Client: The target is a phosphoesterase from Campylobacterota, with this sequence: MNIGVISDTHDRVDFTREAVEKLKSFDIEILIHAGDIGEKVCRYLDGLDIPVIAVFGNTDSAHLLECCSRVNLQKQPYYFTIKNTTFKLMHQPYYLTPDTDIVIYGHLHKFECQKAKALFLNPGEVCAREKPRIESALLELESKNVTYIYKDLENDTWMEERVCA

The starting nanobody, numbered sequentially along its chain, is: QVQLQESGGGLVQAGGSLRLSCAASAAIFRTHNLGWYRQAPGKERAAAAAAKLDGVLLAADSVKGRFTISRDNAKNTVYLQMNSLKPEDTAVYYCAAWTTTSPFELYWGQGTQVTVSS

Predicted complex (target, then binder):
């Protein structure tokens, strides 16, 4: 089972569409969003044909619940299970305890992946604010393999890097 | 505990049609989005179509114009009408149900085989 993981889209619908389309080329079954979504991006996600699980980021308002009612949008931290794998999803890294199999966070605009007692993953930023990259992660659920998938906006090229191996 | 029951799969010649059915429990049908995924030999399971709770109907680009999803609220059933079938549509087709509320839930049926021969 392949899962797409993104964060910090900050209303960049153009970059978010590129990231989601790239992730869908790997046959993702679920999309996870670690917050700072934006209203226009939330409306885009609302139209996807797969489940979307998301948390509010620090820049998101409660108005998003009216914009994208088809997204599973919750307050951080959000605990859920896919098959037999437990997840904790947050935006701000205030809850980074290894109390689930996989811990996903955003906010820092920095791709981070560490395997310890849990898999800790920040998928980076889609909005390309801190660096000229549209960043995302591909998570293989059973193996917990993570692939860093990003578009280098200076070269207009997609790159893939197996990480956390 | 079976929550979703697929039917209507089988062997069909290229250019033919099939209609898949997914019967859901009343509880699932009222509270979940419903959709169809498919898994071709040696591939990952991928979305094919979705019927959202609010009546929005979606199809994947690979099947748009050939596959049509519909809901029958009286029968708690979703249908996938598959027309102009191609050998590449050969797959196990899974009905899926998922929530937009907490807790997140995702269920698959057992699948139904569709085989398209040339």

Consultant: Every structure here is computed, and effects on binding are read from the predicted interfaces rather than measured.

Client: What does S102P, in the binder's CDR3, do?

Consultant: Predicted affinity decreases sharply. Ser102 rests against the target's Tyr78, whereas the proline mutant has no reliable docked position. Proline restricts the backbone and removes its amide hydrogen, so this stretch of loop may need a shape or a hydrogen bond that proline cannot supply.

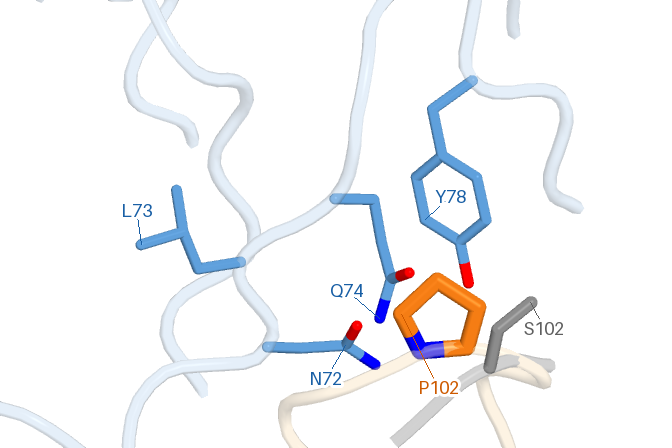
S102P laid onto the earlier pose, with the old side chain gray, the new one orange, and target residues Asn72, Leu73, Gln74 and Tyr78 blue. Each close-up shows one of several predicted models, with close polar atoms joined by dashes; the text counts only contacts that most of the models share.

Client: How about D54E, in CDR2?

Consultant: It brings a large decrease in predicted affinity. Asp54 lies against the target's Arg70 and forms a salt bridge with it. Glutamate keeps the charge but adds a methylene group, which suggests that reach matters, although the mutant's placement is too uncertain to show how.

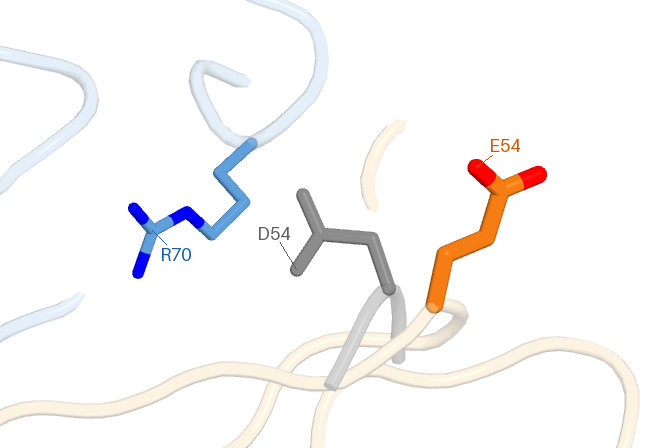
D54E beside the target's Arg70.

Client: And W98F, in CDR3?

Consultant: Modelled affinity decreases steeply. Trp98 covers the target's Ile50 and Pro51, a nonpolar stretch of loop. With phenylalanine, no convincing complex emerges, perhaps because the smaller ring cannot span the same surface.

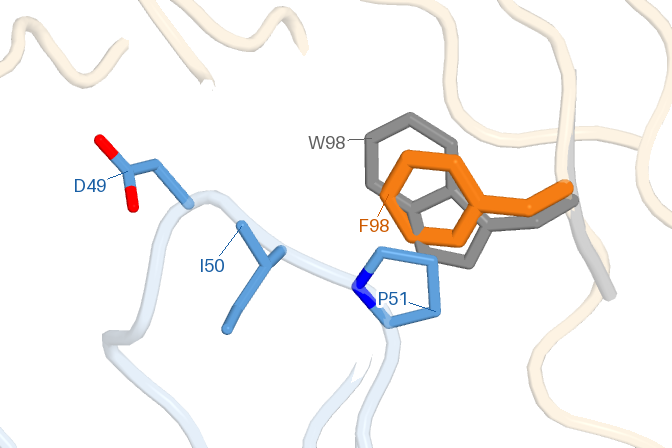
W98F with target residues Asp49, Ile50 and Pro51.

Client: What happens with T100G, further along that binder loop?

Consultant: The mutant shows a large decrease in expected affinity. Thr100 leans on the target's Arg70, while the glycine version cannot be placed with confidence. Glycine removes the side chain and loosens the backbone, and either could be responsible.

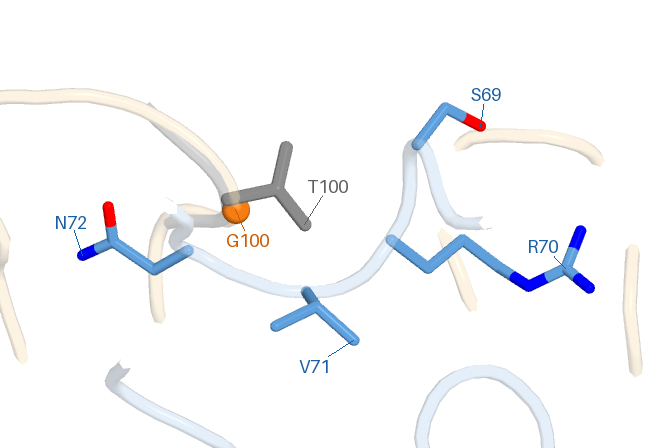
T100G alongside target residues Ser69 to Asn72.

Client: What about A50Y, in CDR2?

Consultant: Predicted affinity decreases greatly. The binder's small Ala50 sits against the target's Asp49, and tyrosine leaves the docking unresolved. A plausible reading is that this spot has no room for an aromatic ring.

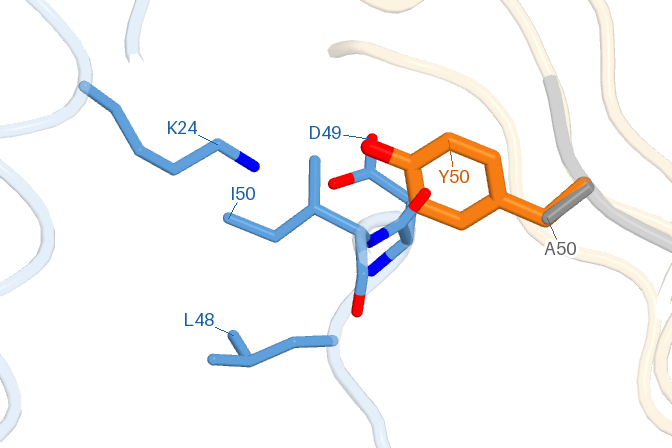
A50Y laid onto the earlier pose, near target residues Lys24, Leu48, Asp49 and Ile50.

Client: How does N33D, in CDR1, fare?

Consultant: Predicted affinity increases, and this mutant replaces the starting design as the running best. Asn33 only grazes the target's Arg70, and Asp33 has no consistent target contact. Elsewhere, the backbone of the binder's Thr99 gains a hydrogen bond to the target's Asn72. A negative charge near Arg70 might help at a distance, or CDR3 may settle differently, but direct contacts at position 33 do not explain the gain.

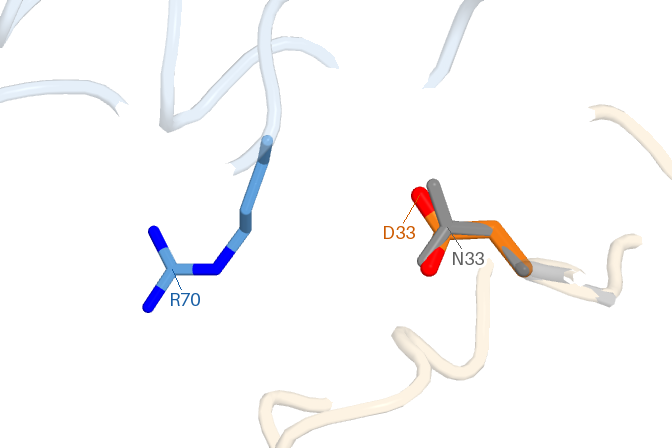
N33D and the target's Arg70.

Client: With Asp33 in place, what does S102P do?

Consultant: Again there is a steep decrease in modelled affinity. Serine lies against the target's Tyr78, and proline yields no dependable binding arrangement. Asp33 apparently does not offset the constraint on the loop.

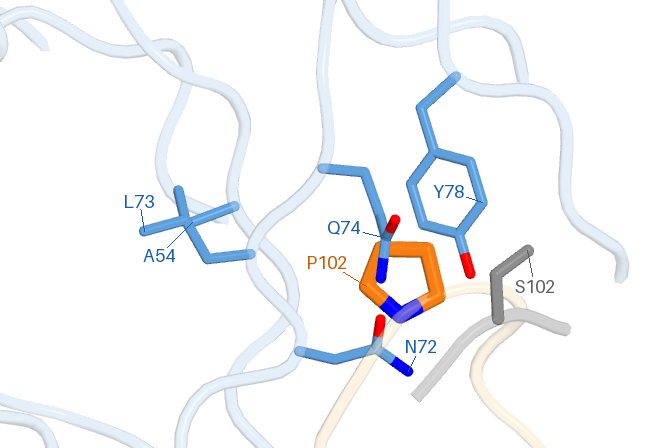
S102P overlaid on the earlier pose, with target residues including Asn72, Gln74 and Tyr78.

Client: And A59M, in CDR2?

Consultant: Expected affinity decreases sharply. Ala59 just brushes the target's Asp49, yet the methionine mutant has no trustworthy pose. So faint a contact explains little, though the longer side chain might disturb the binder's own packing.

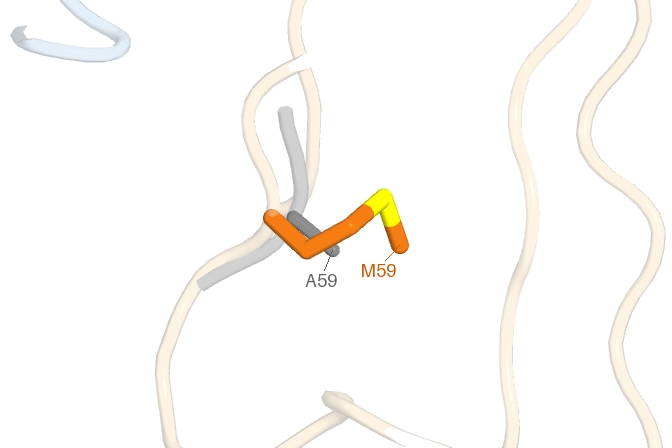
A59M laid onto the earlier pose, with no target residue close enough to be drawn.

Client: What comes of T99S, in CDR3?

Consultant: A large decrease in predicted affinity. Thr99 hydrogen-bonds through its backbone to the target's Asn72, and with serine the complex becomes uncertain. Serine could make the same backbone bond, so threonine's branched side chain may be helping to hold the loop in shape.

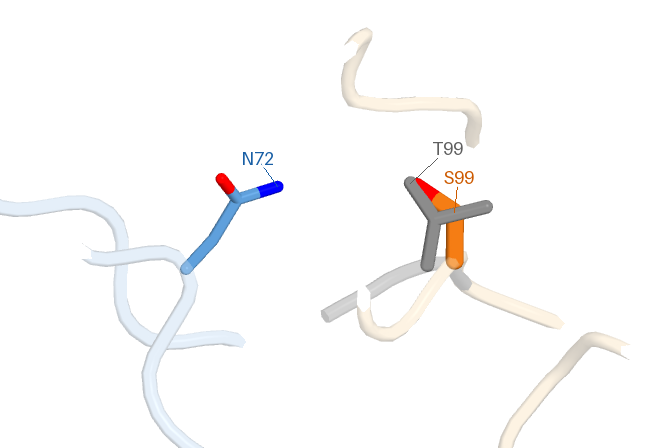
T99S overlaid on the earlier pose, beside the target's Asn72.

Client: How about P103T, also in CDR3?

Consultant: Modelled affinity increases, so the running best now carries N33D+P103T. Pro103 skims the target's Tyr78, and Thr103 makes only glancing contact with Asn72, Tyr78 and Tyr79. Its neighbours in the binder rearrange: Ser102 gains a backbone hydrogen bond to the target's Asn72, and Phe104 packs against that residue. Meanwhile, Thr101 loses its backbone bond to Asn72, and Trp98 and Ser102 stop packing against the target's Ile50 and Tyr78, respectively. The benefit may come from letting the loop reseat once proline is gone.

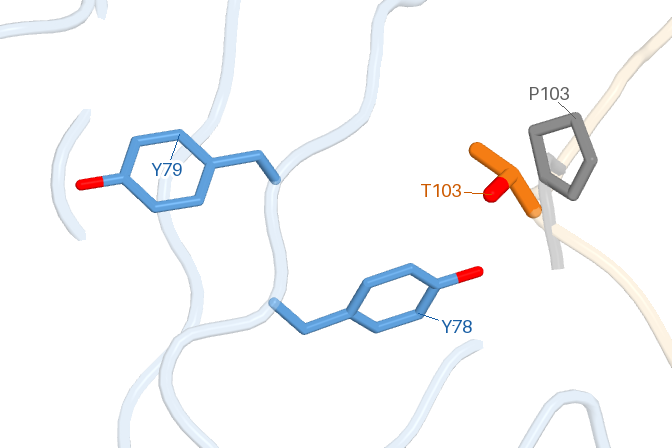
P103T with the target's Tyr78 and Tyr79.

Client: Now that position 103 is threonine, what does S102P give?

Consultant: Predicted affinity decreases heavily once more. Ser102 now bonds through its backbone to the target's Asn72, and the proline mutant finds no reliable fit. Having adjacent prolines therefore seems unlikely to be the whole reason for the earlier losses, since position 102 rejects proline in each background.

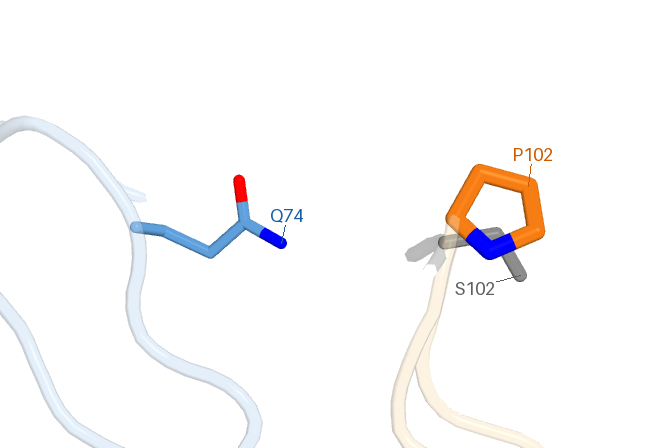
S102P near the target's Gln74.

Client: What is the effect of T100K?

Consultant: Expected affinity decreases, though less severely than with the preceding mutant. Thr100 contacts the target's Arg70, while Lys100 stretches along Ser69, Arg70 and Asn72 and hydrogen-bonds to the Ser69 backbone. The binder's backbone gains bonds from Thr101 to the target's Asn72 and Gln74, and from Ser102 to Tyr78. However, Asn72 loses its bonds with the binder's Thr99 and Ser102 and its packing with Phe104. A positive charge beside Arg70 may cost more than the new contacts return.

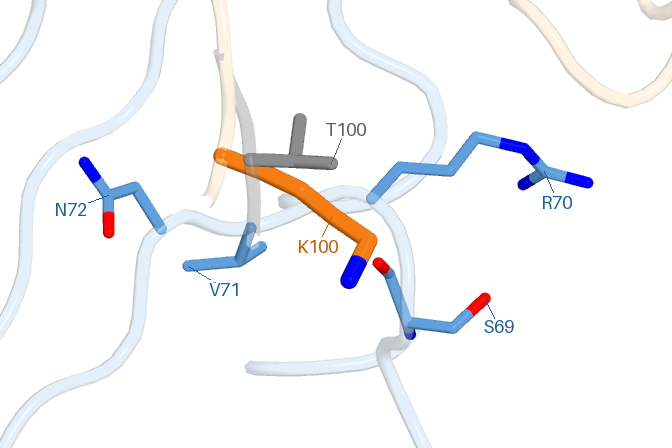
T100K alongside target residues Ser69, Arg70, Val71 and Asn72.

Client: And T100N?

Consultant: This substitution increases predicted affinity and joins N33D+P103T in the running best. Asn100 rests on the target's Asn72, where threonine rested on Arg70. The binder's Trp98 regains the target's Ile50, and the Thr101 backbone bonds to Asn72 and Tyr78. The same Asn72 contacts are lost as with lysine, so those losses alone cannot decide the outcome. A compact, neutral amide may seat the loop better than threonine, without glycine's looseness or lysine's charge.

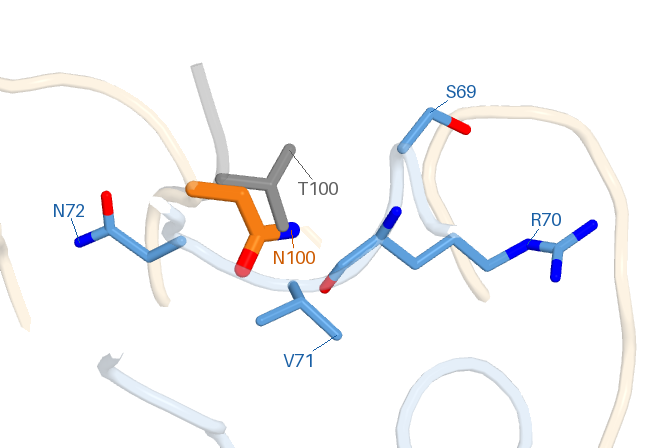
T100N with target residues Ser69 to Asn72.

Client: How does D54E behave on this background?

Consultant: Modelled affinity decreases sharply. Glu54 keeps the salt bridge to the target's Arg70 but loses the packing that aspartate has against it. The binder's Lys52 gains a hydrogen bond to the backbone of the target's Asp46, while Thr101 loses its backbone bond to the target's Tyr78. Both D54E mutants suggest that the shorter acid's fit matters beyond its charge.

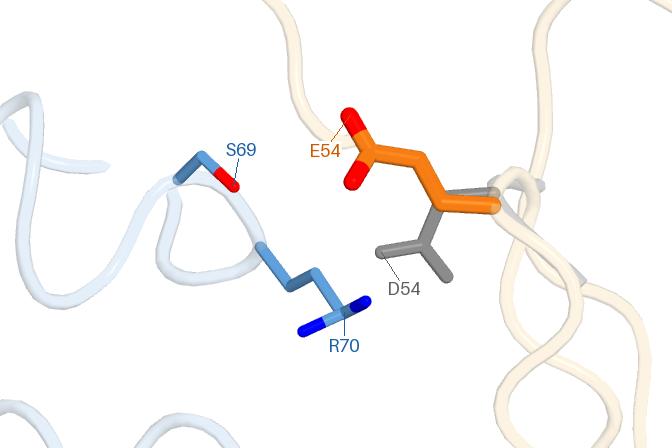
D54E beside the target's Ser69 and Arg70.

Client: What about F104Y, in CDR3?

Consultant: There is a large decrease in predicted affinity. Phe104 nestles among the target's Ile30, Pro51, Ile53 and Ile82, and the tyrosine mutant cannot be docked convincingly. Its added hydroxyl probably crowds this hydrophobic patch or is buried without a hydrogen-bonding partner.

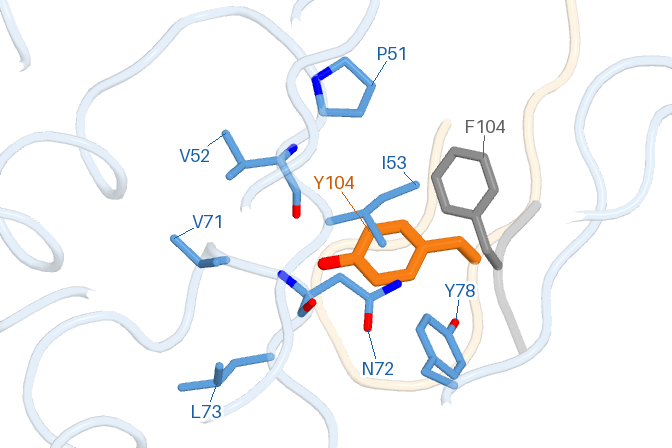
F104Y laid onto the earlier pose, with target residues including Pro51, Ile53, Asn72 and Tyr78.

Client: What does S102F do?

Consultant: It greatly decreases expected affinity. In the running best, the Ser102 backbone hydrogen-bonds to the target's Tyr78, and with phenylalanine no clear binding mode remains. Taken with the proline mutants, this suggests that the position needs both a small side chain and an unrestricted backbone.

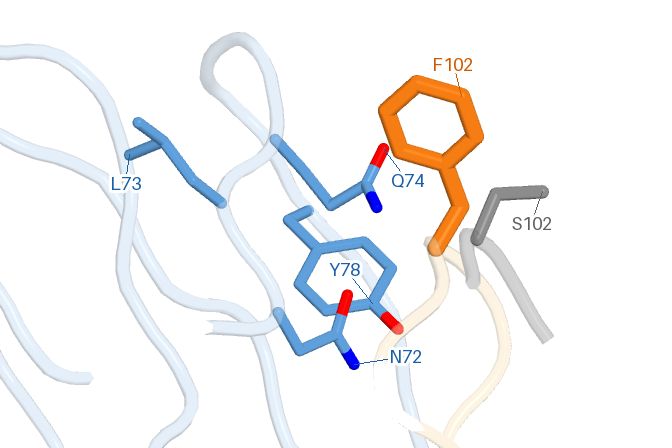
S102F overlaid on the earlier pose, near target residues Asn72, Leu73, Gln74 and Tyr78.

Client: And L106A, toward the end of CDR3?

Consultant: Predicted affinity decreases steeply. Leu106 presses against the target's Ile30, and the alanine mutant's position is poorly defined. A methyl group is probably too short to preserve that hydrophobic contact.

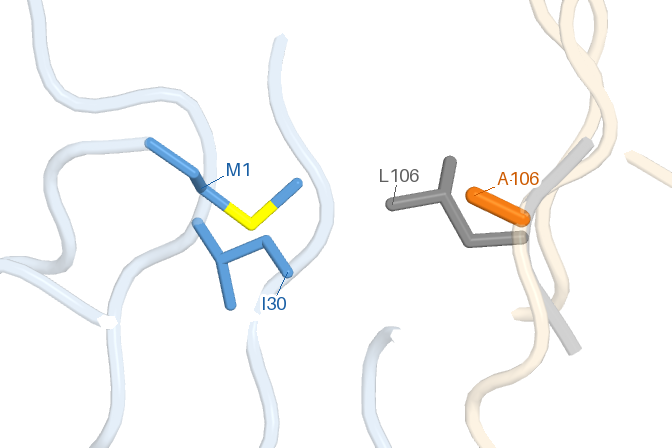
L106A laid onto the earlier pose, with the target's Met1 and Ile30.

Client: How does F104S fare?

Consultant: Modelled affinity decreases by a wide margin. Serine removes the ring that sits among the target's Ile30, Pro51, Ile53 and Ile82, and no credible complex results. Since tyrosine also fares badly, the patch seems to need a side chain that is both large and nonpolar.

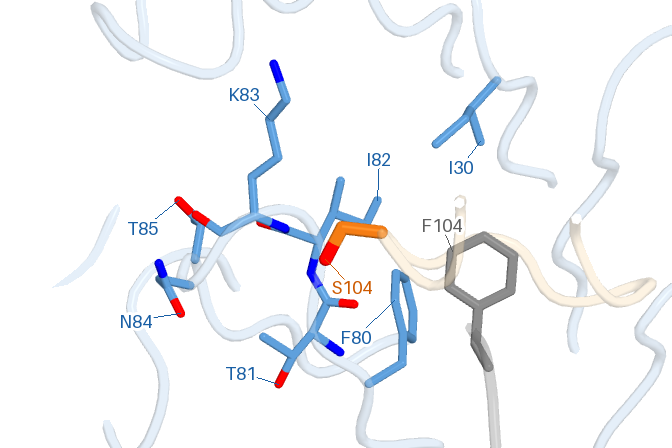
F104S overlaid on the earlier pose, with target residues including Ile30, Phe80 and Ile82.

Client: Which design is best overall?

Consultant: N33D+P103T+T100N, with a large increase in predicted affinity over the start and a confidently modelled interface. Its sequence is: QVQLQESGGGLVQAGGSLRLSCAASAAIFRTHDLGWYRQAPGKERAAAAAAKLDGVLLAADSVKGRFTISRDNAKNTVYLQMNSLKPEDTAVYYCAAWTNTSTFELYWGQGTQVTVSS

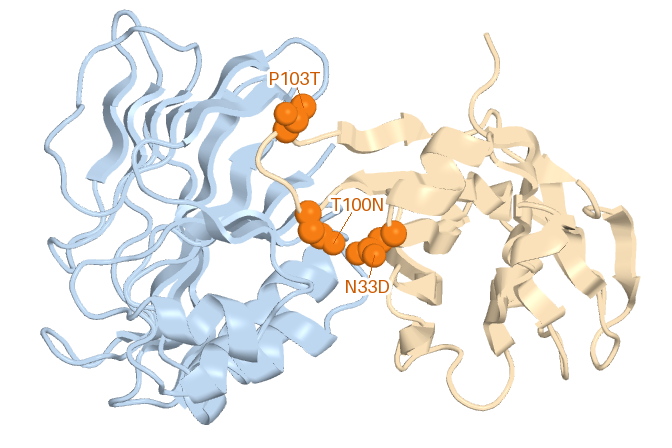
The whole final complex, with the target pale blue, the binder pale orange, and the N33D+P103T+T100N side chains as orange spheres.

Client: So what does this target want from a binder?

Consultant: The predictions favor large hydrophobic side chains in CDR3: Trp98 over the target's Ile50 and Pro51, Phe104 among Ile30, Pro51, Ile53 and Ile82, and Leu106 against Ile30. Between them, they favor compact, neutral polar residues, namely Thr99, Asn100, Ser102 and Thr103, in a loop that offers the backbone of Thr101 and Ser102 to the target around Asn72 and Tyr78.

In CDR2, they favor a small Ala50 against the target's Asp49 and a short acid, Asp54, paired with Arg70. Aspartate is also preferred at binder position 33, despite having no steady contact. The framework contributes Tyr37 and Arg45, which respectively hydrogen-bond to the backbone of the target's Glu29 and form a salt bridge with its side chain, though no mutant tests them.

The predictions argue against proline at binder position 102, extra bulk at 50, 59 or 102, and glycine or lysine at 100. They also disfavor shrinking the hydrophobic residues at 98, 104 and 106. Even the conservative substitutions D54E, T99S and F104Y bring large decreases in predicted affinity, so chemical similarity is a poor guarantee of fit at this site.